User: Which surface does this nanobody cover on its target, a DUF1905 domain-containing protein from Actinomycetota?

Target: MSAAFTFTATVWLWNGDSAWHFISLPEDVADEIEAITHGHTRGFGSVPVEVRSADVTWKTSIFPDRKSGTYLLPLKKQVRQDLGGCEEDSRVTVTVRIREM

Starting nanobody: QVQLQESGGGLVMTGGSLRLSCAVSGRTSDIWVLAWFRQAPGKEREFVSGMLAVRGSTYSADSVKDRFTISRDKTKNTVYLQMNSLKPEDTAVYYCAAQTDVPEVMPLIPEEFDYWGQGTQVTVSS

Modelled complex:
Amino acid sequence: MSAAFTFTATVWLWNGDSAWHFISLPEDVADEIEAITHGHTRGFGSVPVEVRSADVTWKTSIFPDRKSGTYLLPLKKQVRQDLGGCEEDSRVTVTVRIREM
Amino acid sequence: QVQLQESGGGLVMTGGSLRLSCAVSGRTSDIWVLAWFRQAPGKEREFVSGMLAVRGSTYSADSVKDRFTISRDKTKNTVYLQMNSLKPEDTAVYYCAAQTDVPEVMPLIPEEFDYWGQGTQVTVSS
């Protein structure tokens, strides 16, 4: 059984040329993921994950962010639609599970 | 749609430098990764260097990471590949590519990139 982490986070927007939606992992979750995945990450230091929120499940990657000291989890458009909308400042509860490294 | 146009290729001596440019146009707001690939004669197309559109994090292949630098000028919608200390084995057609969706796994392989330029030739002579 791979490790799973449940938390609630606030959706924020990267308003560069690409209007991407993100949540940030809590520091304690990020520290634990870093410990588990040390030396085994993919390009850009990314970690492949499966994410669940309510009855929606999807696969993506989380990306380390030096500015915040944690990981960013992107919320792509189709996922936001499936969740009934994840607009800026919305709170979402997710369970993140590390996938095969 | 996204359009990519490379320029700046040419002939250079071993130890020399070149800067490649990639003009990016179209629906640039959908871009997740901008990257450079290269294909030497008789070889598969391989990843060289890439940049996340968000926060500008970069990643380069081990064979070039000390010599090549990817950068972006957002005001001109242009991505650059600064190539220093060039070697004959860097001879290839260099391609600019864009990935417009976050994949389930973050692969740095050609099959995961949606848009491609036509390529620019770099030839490094002895």

Model: It covers an aromatic patch formed by the target's W14, W20, F22 and F63, along with the loop bearing F44. Numbering is sequential along each chain, with no antibody scheme. All structures and binding outcomes here are computed predictions, not measurements.

User: What does the binder edit E104->K do?

Model: E104, in CDR3, lies against target K59 and makes a backbone hydrogen bond to R99. Predicted affinity falls sharply, so the starting design remains the parent. The mutant has no reliable pose, perhaps because lysine is repelled by those basic residues.

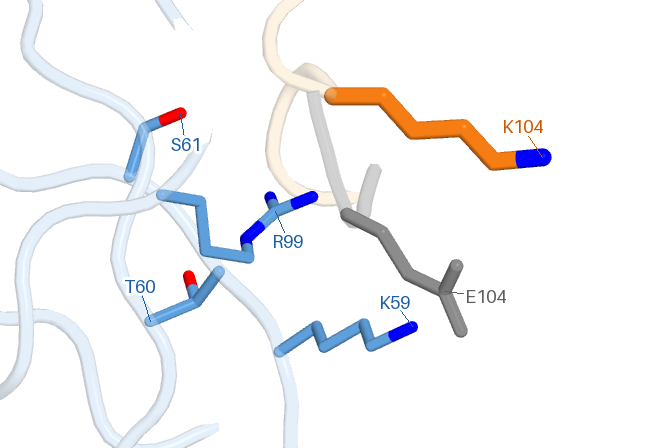
E104->K laid onto the parent's pose, with the old side chain gray, the new one orange, and target K59, T60, S61 and R99 blue. Only one of the repeated predictions is pictured each time, with dashes for its possible hydrogen bonds; the text goes by what most predictions agree on, which may be fewer bonds.

User: And T28->I?

Model: T28, in CDR1, grazes target D17 and S18. Predicted affinity rises, and this mutant becomes the parent. I28 has no steady contact, so the benefit may be indirect: binder V105 now meets target R42, while binder M106 and L108 engage target G43.

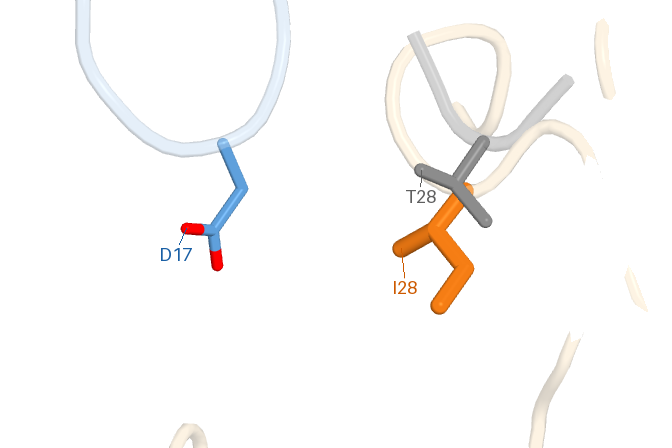
T28->I with target D17.

User: What about W32->I?

Model: W32, in CDR1, rests against target W20, F22 and F63. The edit is predicted to be damaging and is dropped. Isoleucine reaches only W20, suggesting that it takes a broad ring to span this patch.

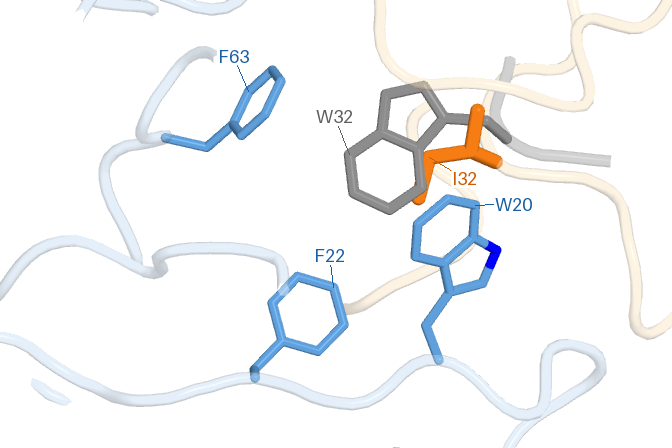
W32->I with target W20, F22 and F63.

User: How does A53->R/V102->I fare?

Model: A53 in CDR2 brushes target W14, while V102 in CDR3 contacts target W20, F63, P74 and K76. Predicted affinity is higher, and both edits join the parent. R53 stays peripheral, I102 keeps the same partners, and binder S29 gains a backbone hydrogen bond to target W20. Isoleucine may fill the space better, but neither edit can be credited alone.

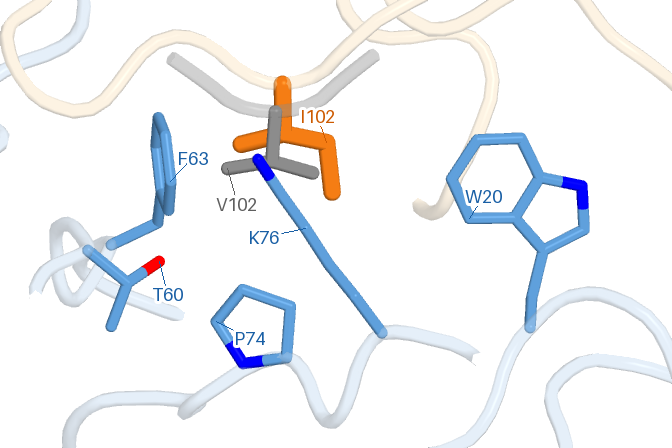
V102->I with target W20, F63, P74 and K76.

User: And S29->G/G50->Y?

Model: S29 makes that backbone bond, and G50 in CDR2 just reaches target F44. Predicted affinity is far lower, so the parent stays. No dependable pose emerges. Tyrosine may crowd F44, though the two edits' effects cannot be separated.

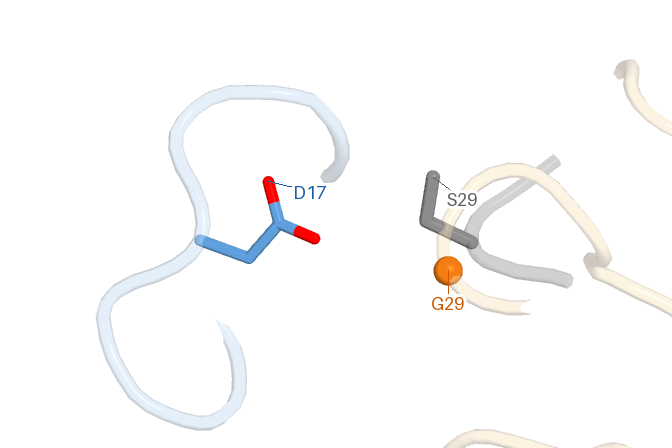
S29->G with target D17.

User: What happens with R55->E/Y59->F?

Model: In CDR2, R55 contacts target W12 and W14 and forms a salt bridge with D65, while Y59 covers target G43 and F44. Predicted affinity falls, and neither edit is kept. F59 retains both partners, but E55 puts a negative charge near target D65, a plausible though unisolated cause.

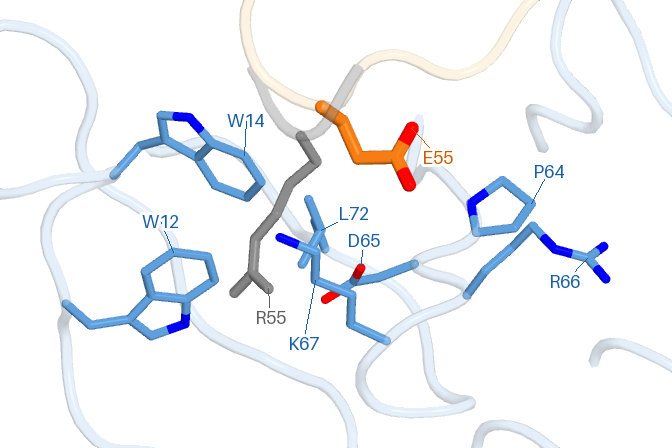
R55->E with target W12, W14, D65 and K67.

User: And G50->N/L52->H?

Model: G50 skims target F44, and L52 in CDR2 leans on target F44 and F63. The pair is predicted to be severely damaging and is discarded. The mutant finds no convincing pose, possibly because polar groups suit this tight hydrophobic spot poorly.

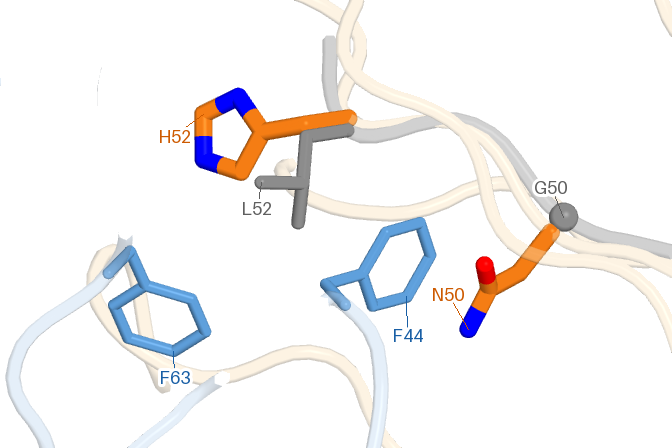
G50->N/L52->H laid onto the parent's pose, with target F44 and F63.

User: What does P107->D do?

Model: P107, in CDR3, has no lasting target contact. Predicted affinity rises greatly, making this the parent. D107 forms a salt bridge with target R42. The gain may come from engaging R42, from removing proline's backbone constraint, or both.

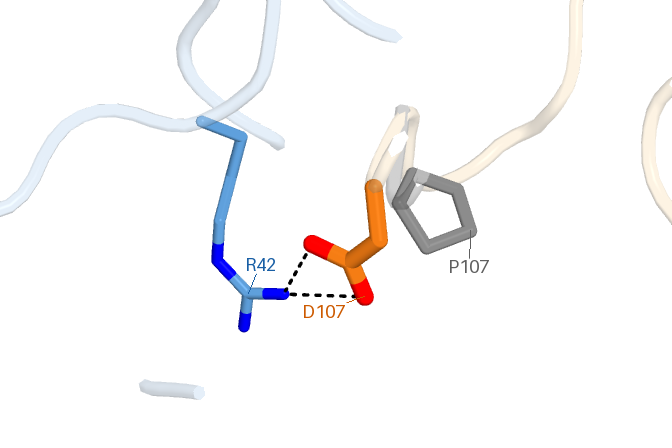
P107->D with target R42.

User: How about W32->V?

Model: W32 still spans target W20, F22 and F63. Predicted affinity is lower, so tryptophan stays. Like isoleucine, valine touches only W20 and seems too small to bridge the rings.

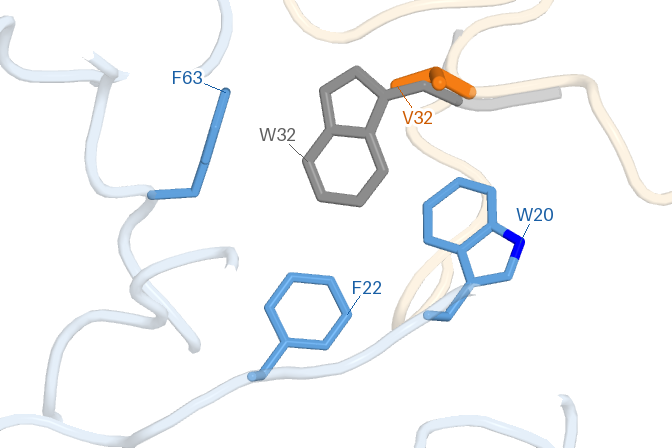
W32->V with target W20, F22 and F63.

User: And L108->W?

Model: L108, in CDR3, sits against target G43 and F44. Predicted affinity falls steeply, and leucine is retained. Tryptophan meets the same residues, but binder M106 loses target F63 and binder R55 loses target W14. The extra bulk probably shifts the fit.

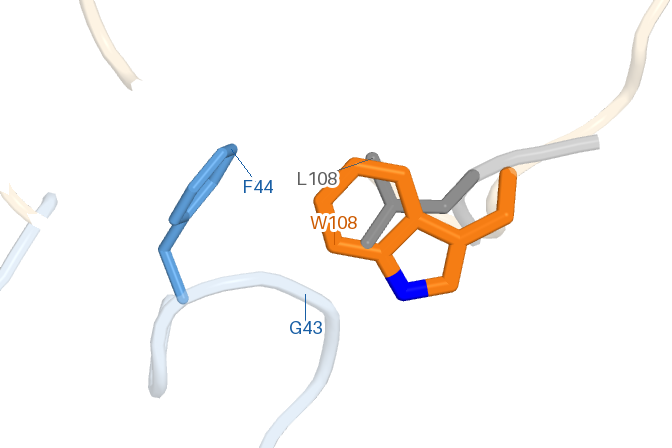
L108->W with target G43 and F44.

User: What about Y59->R?

Model: Y59 lies over target G43 and F44. The edit is predicted to be tolerated, without a gain, so the parent stands. Arginine touches F44 and hydrogen-bonds to its backbone, which may offset the lost ring.

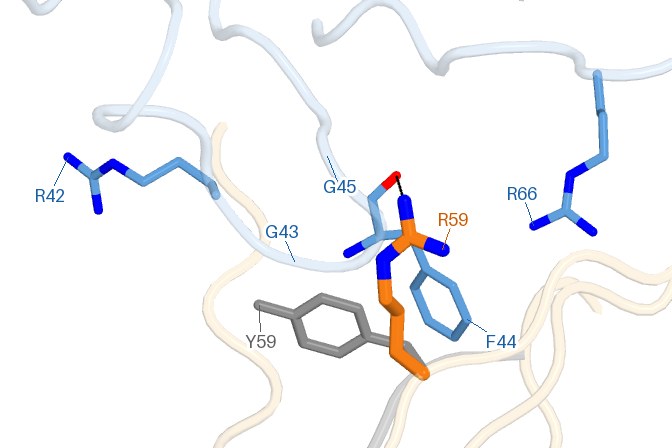
Y59->R with target R42, G43, F44 and G45.

User: And D107->Y?

Model: D107 pairs with target R42. Predicted affinity is about the same, and aspartate stays. Tyrosine lies against R42, so the salt bridge appears dispensable. Both residues reach R42 and replace proline, and either feature could matter.

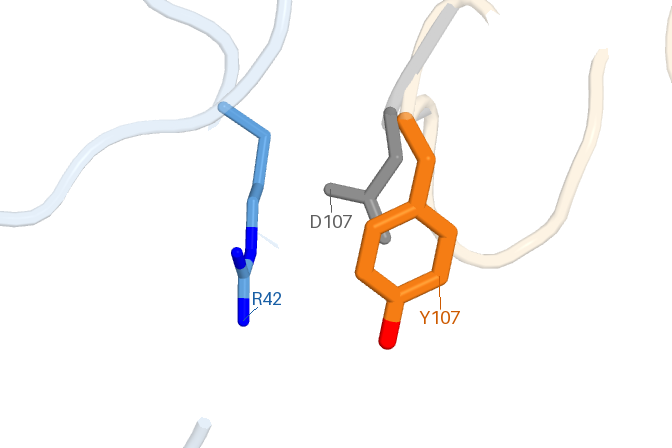
D107->Y with target R42.

User: How does Y59->N compare?

Model: The parent's Y59 contacts target G43 and F44. Predicted affinity holds level, and the edit is not adopted. Like arginine, asparagine touches F44 and bonds to its backbone, suggesting that a ring is optional here.

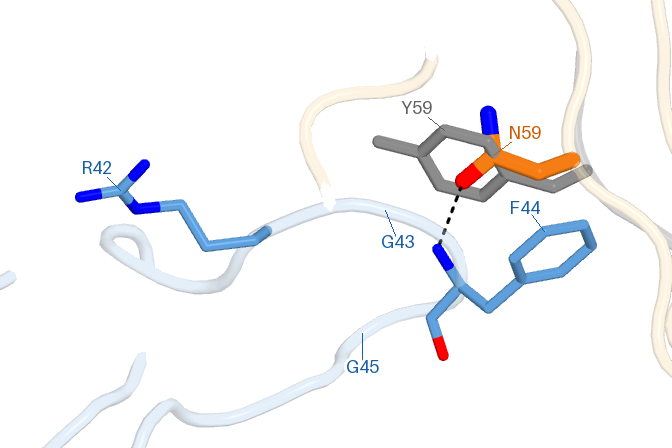
Y59->N with target R42, G43, F44 and G45.

User: What of I31->F/R55->Q?

Model: I31 in CDR1 grazes target W20, and R55 contacts target W12, W14, D65 and K67. Predicted affinity is lower, leaving the parent in place. F31 remains marginal, while Q55 gives up the salt bridge and meets target L72 and the backbone of P64. Either edit could be responsible.

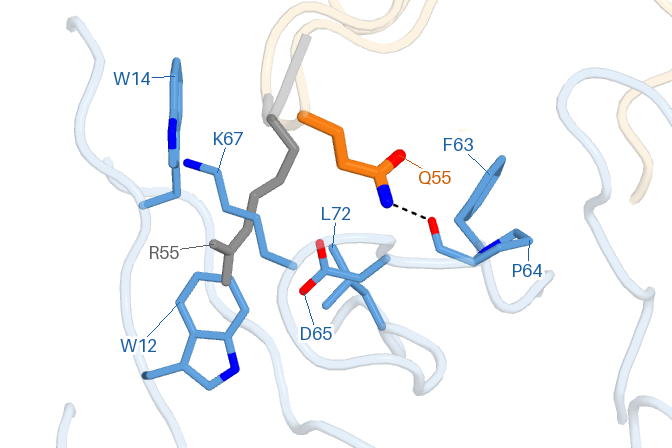
R55->Q with target W14, P64, D65 and L72.

User: And S29->A?

Model: S29, in CDR1, has a backbone hydrogen bond to target W20. Predicted affinity hardly moves, so serine remains. Alanine keeps the bond and touches target D17, implying that the hydroxyl adds little.

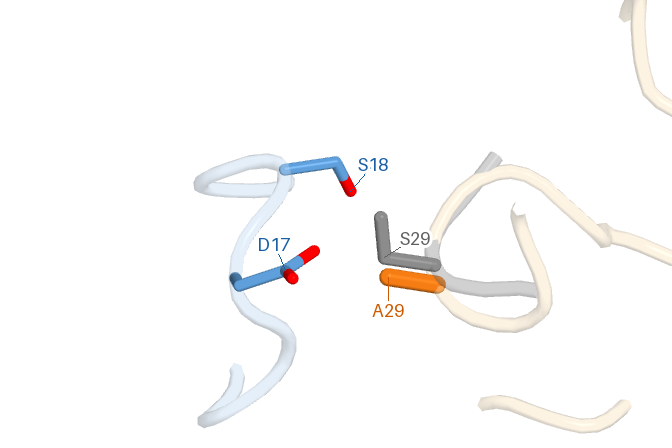
S29->A with target D17 and S18.

User: What does G50->I do?

Model: G50 makes only glancing contact with target F44. The edit is predicted to be highly damaging and is rejected. Isoleucine presses on F44, while binder Y59 loses target G43 and binder R55 loses target W14. Glycine probably leaves room for the target loop, which also fits the paired mutants carrying tyrosine or asparagine here.

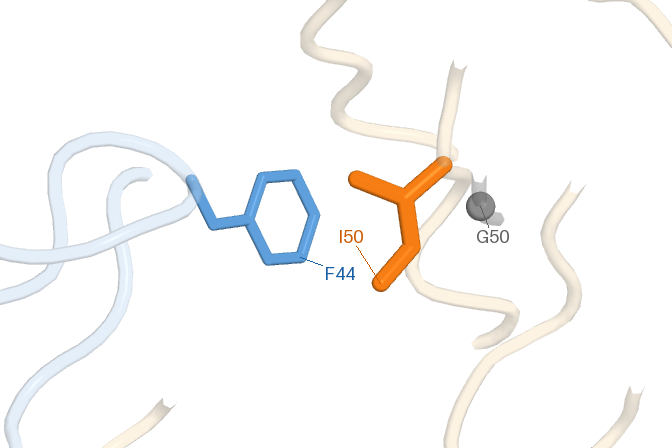
G50->I with target F44.

User: How about R55->I?

Model: R55 contacts target W12 and W14 and pairs with D65, close to the positive K67. Predicted affinity is essentially unchanged, and arginine stays. Isoleucine rests on target W14 and L72. Hydrophobic contact and relief from K67 repulsion may balance the missing salt bridge, so its loss alone seems not to explain the glutamate and glutamine mutants.

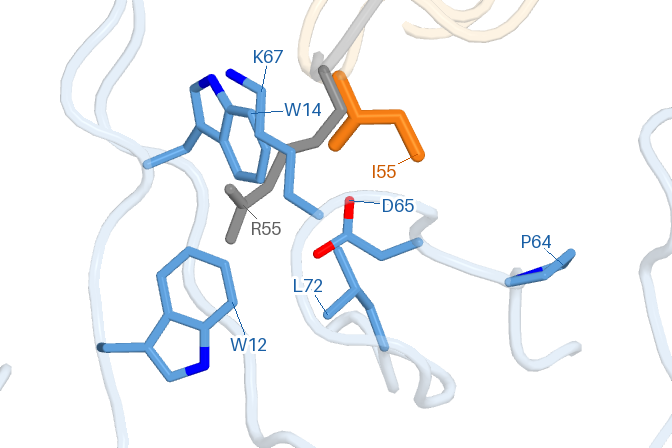
R55->I with target W14, D65, K67 and L72.

User: And T58->I?

Model: T58, in CDR2, lightly brushes target F44. The edit is predicted to be tolerated but brings no gain and is not kept. Isoleucine's contact is just as faint, which likely explains the lack of change.

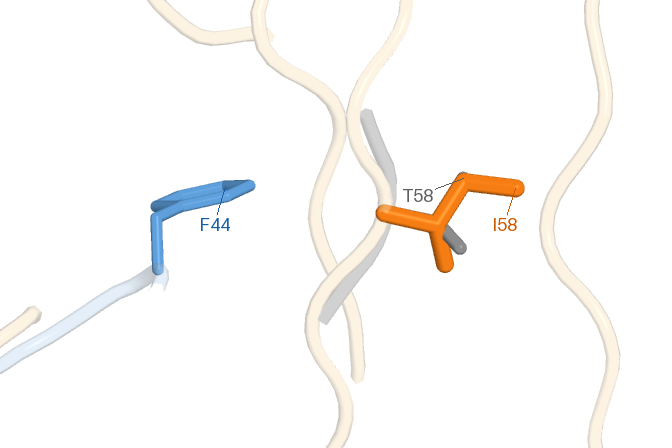
T58->I with target F44.

User: Which design is best overall?

Model: The parent carrying T28->I/A53->R/V102->I/P107->D, which has a confidently modelled interface and far higher predicted affinity than the start.

Its sequence is: QVQLQESGGGLVMTGGSLRLSCAVSGRISDIWVLAWFRQAPGKEREFVSGMLRVRGSTYSADSVKDRFTISRDKTKNTVYLQMNSLKPEDTAVYYCAAQTDIPEVMDLIPEEFDYWGQGTQVTVSS

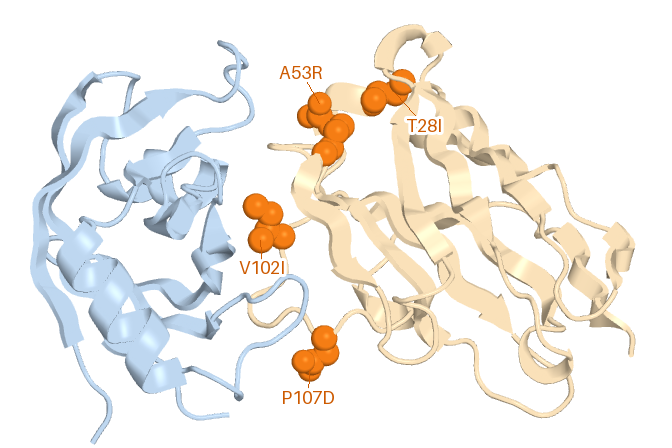
The whole final complex, with the target pale blue, the binder pale orange and side chains that differ from the start as orange spheres.

User: What does this target want from a binder?

Model: The predictions favor broad hydrophobic coverage of the target's aromatic patch, with a large ring at binder position 32, accompanied by V54 and I102. Around target F44, the best design sets binder V33, L52, M106 and L108, with glycine at 50 apparently leaving room. Near the target's basic residues, the predictions favor glutamate over lysine at binder 104, and a residue at 107 that reaches target R42, whether aspartate or tyrosine.

Binder positions 29, 58 and 59 show some freedom, and 55 accepts isoleucine as well as arginine. The changes to avoid, by these predictions, are shrinking W32, filling position 50, enlarging L108 to tryptophan, reversing the charge at 104 and restoring proline at 107.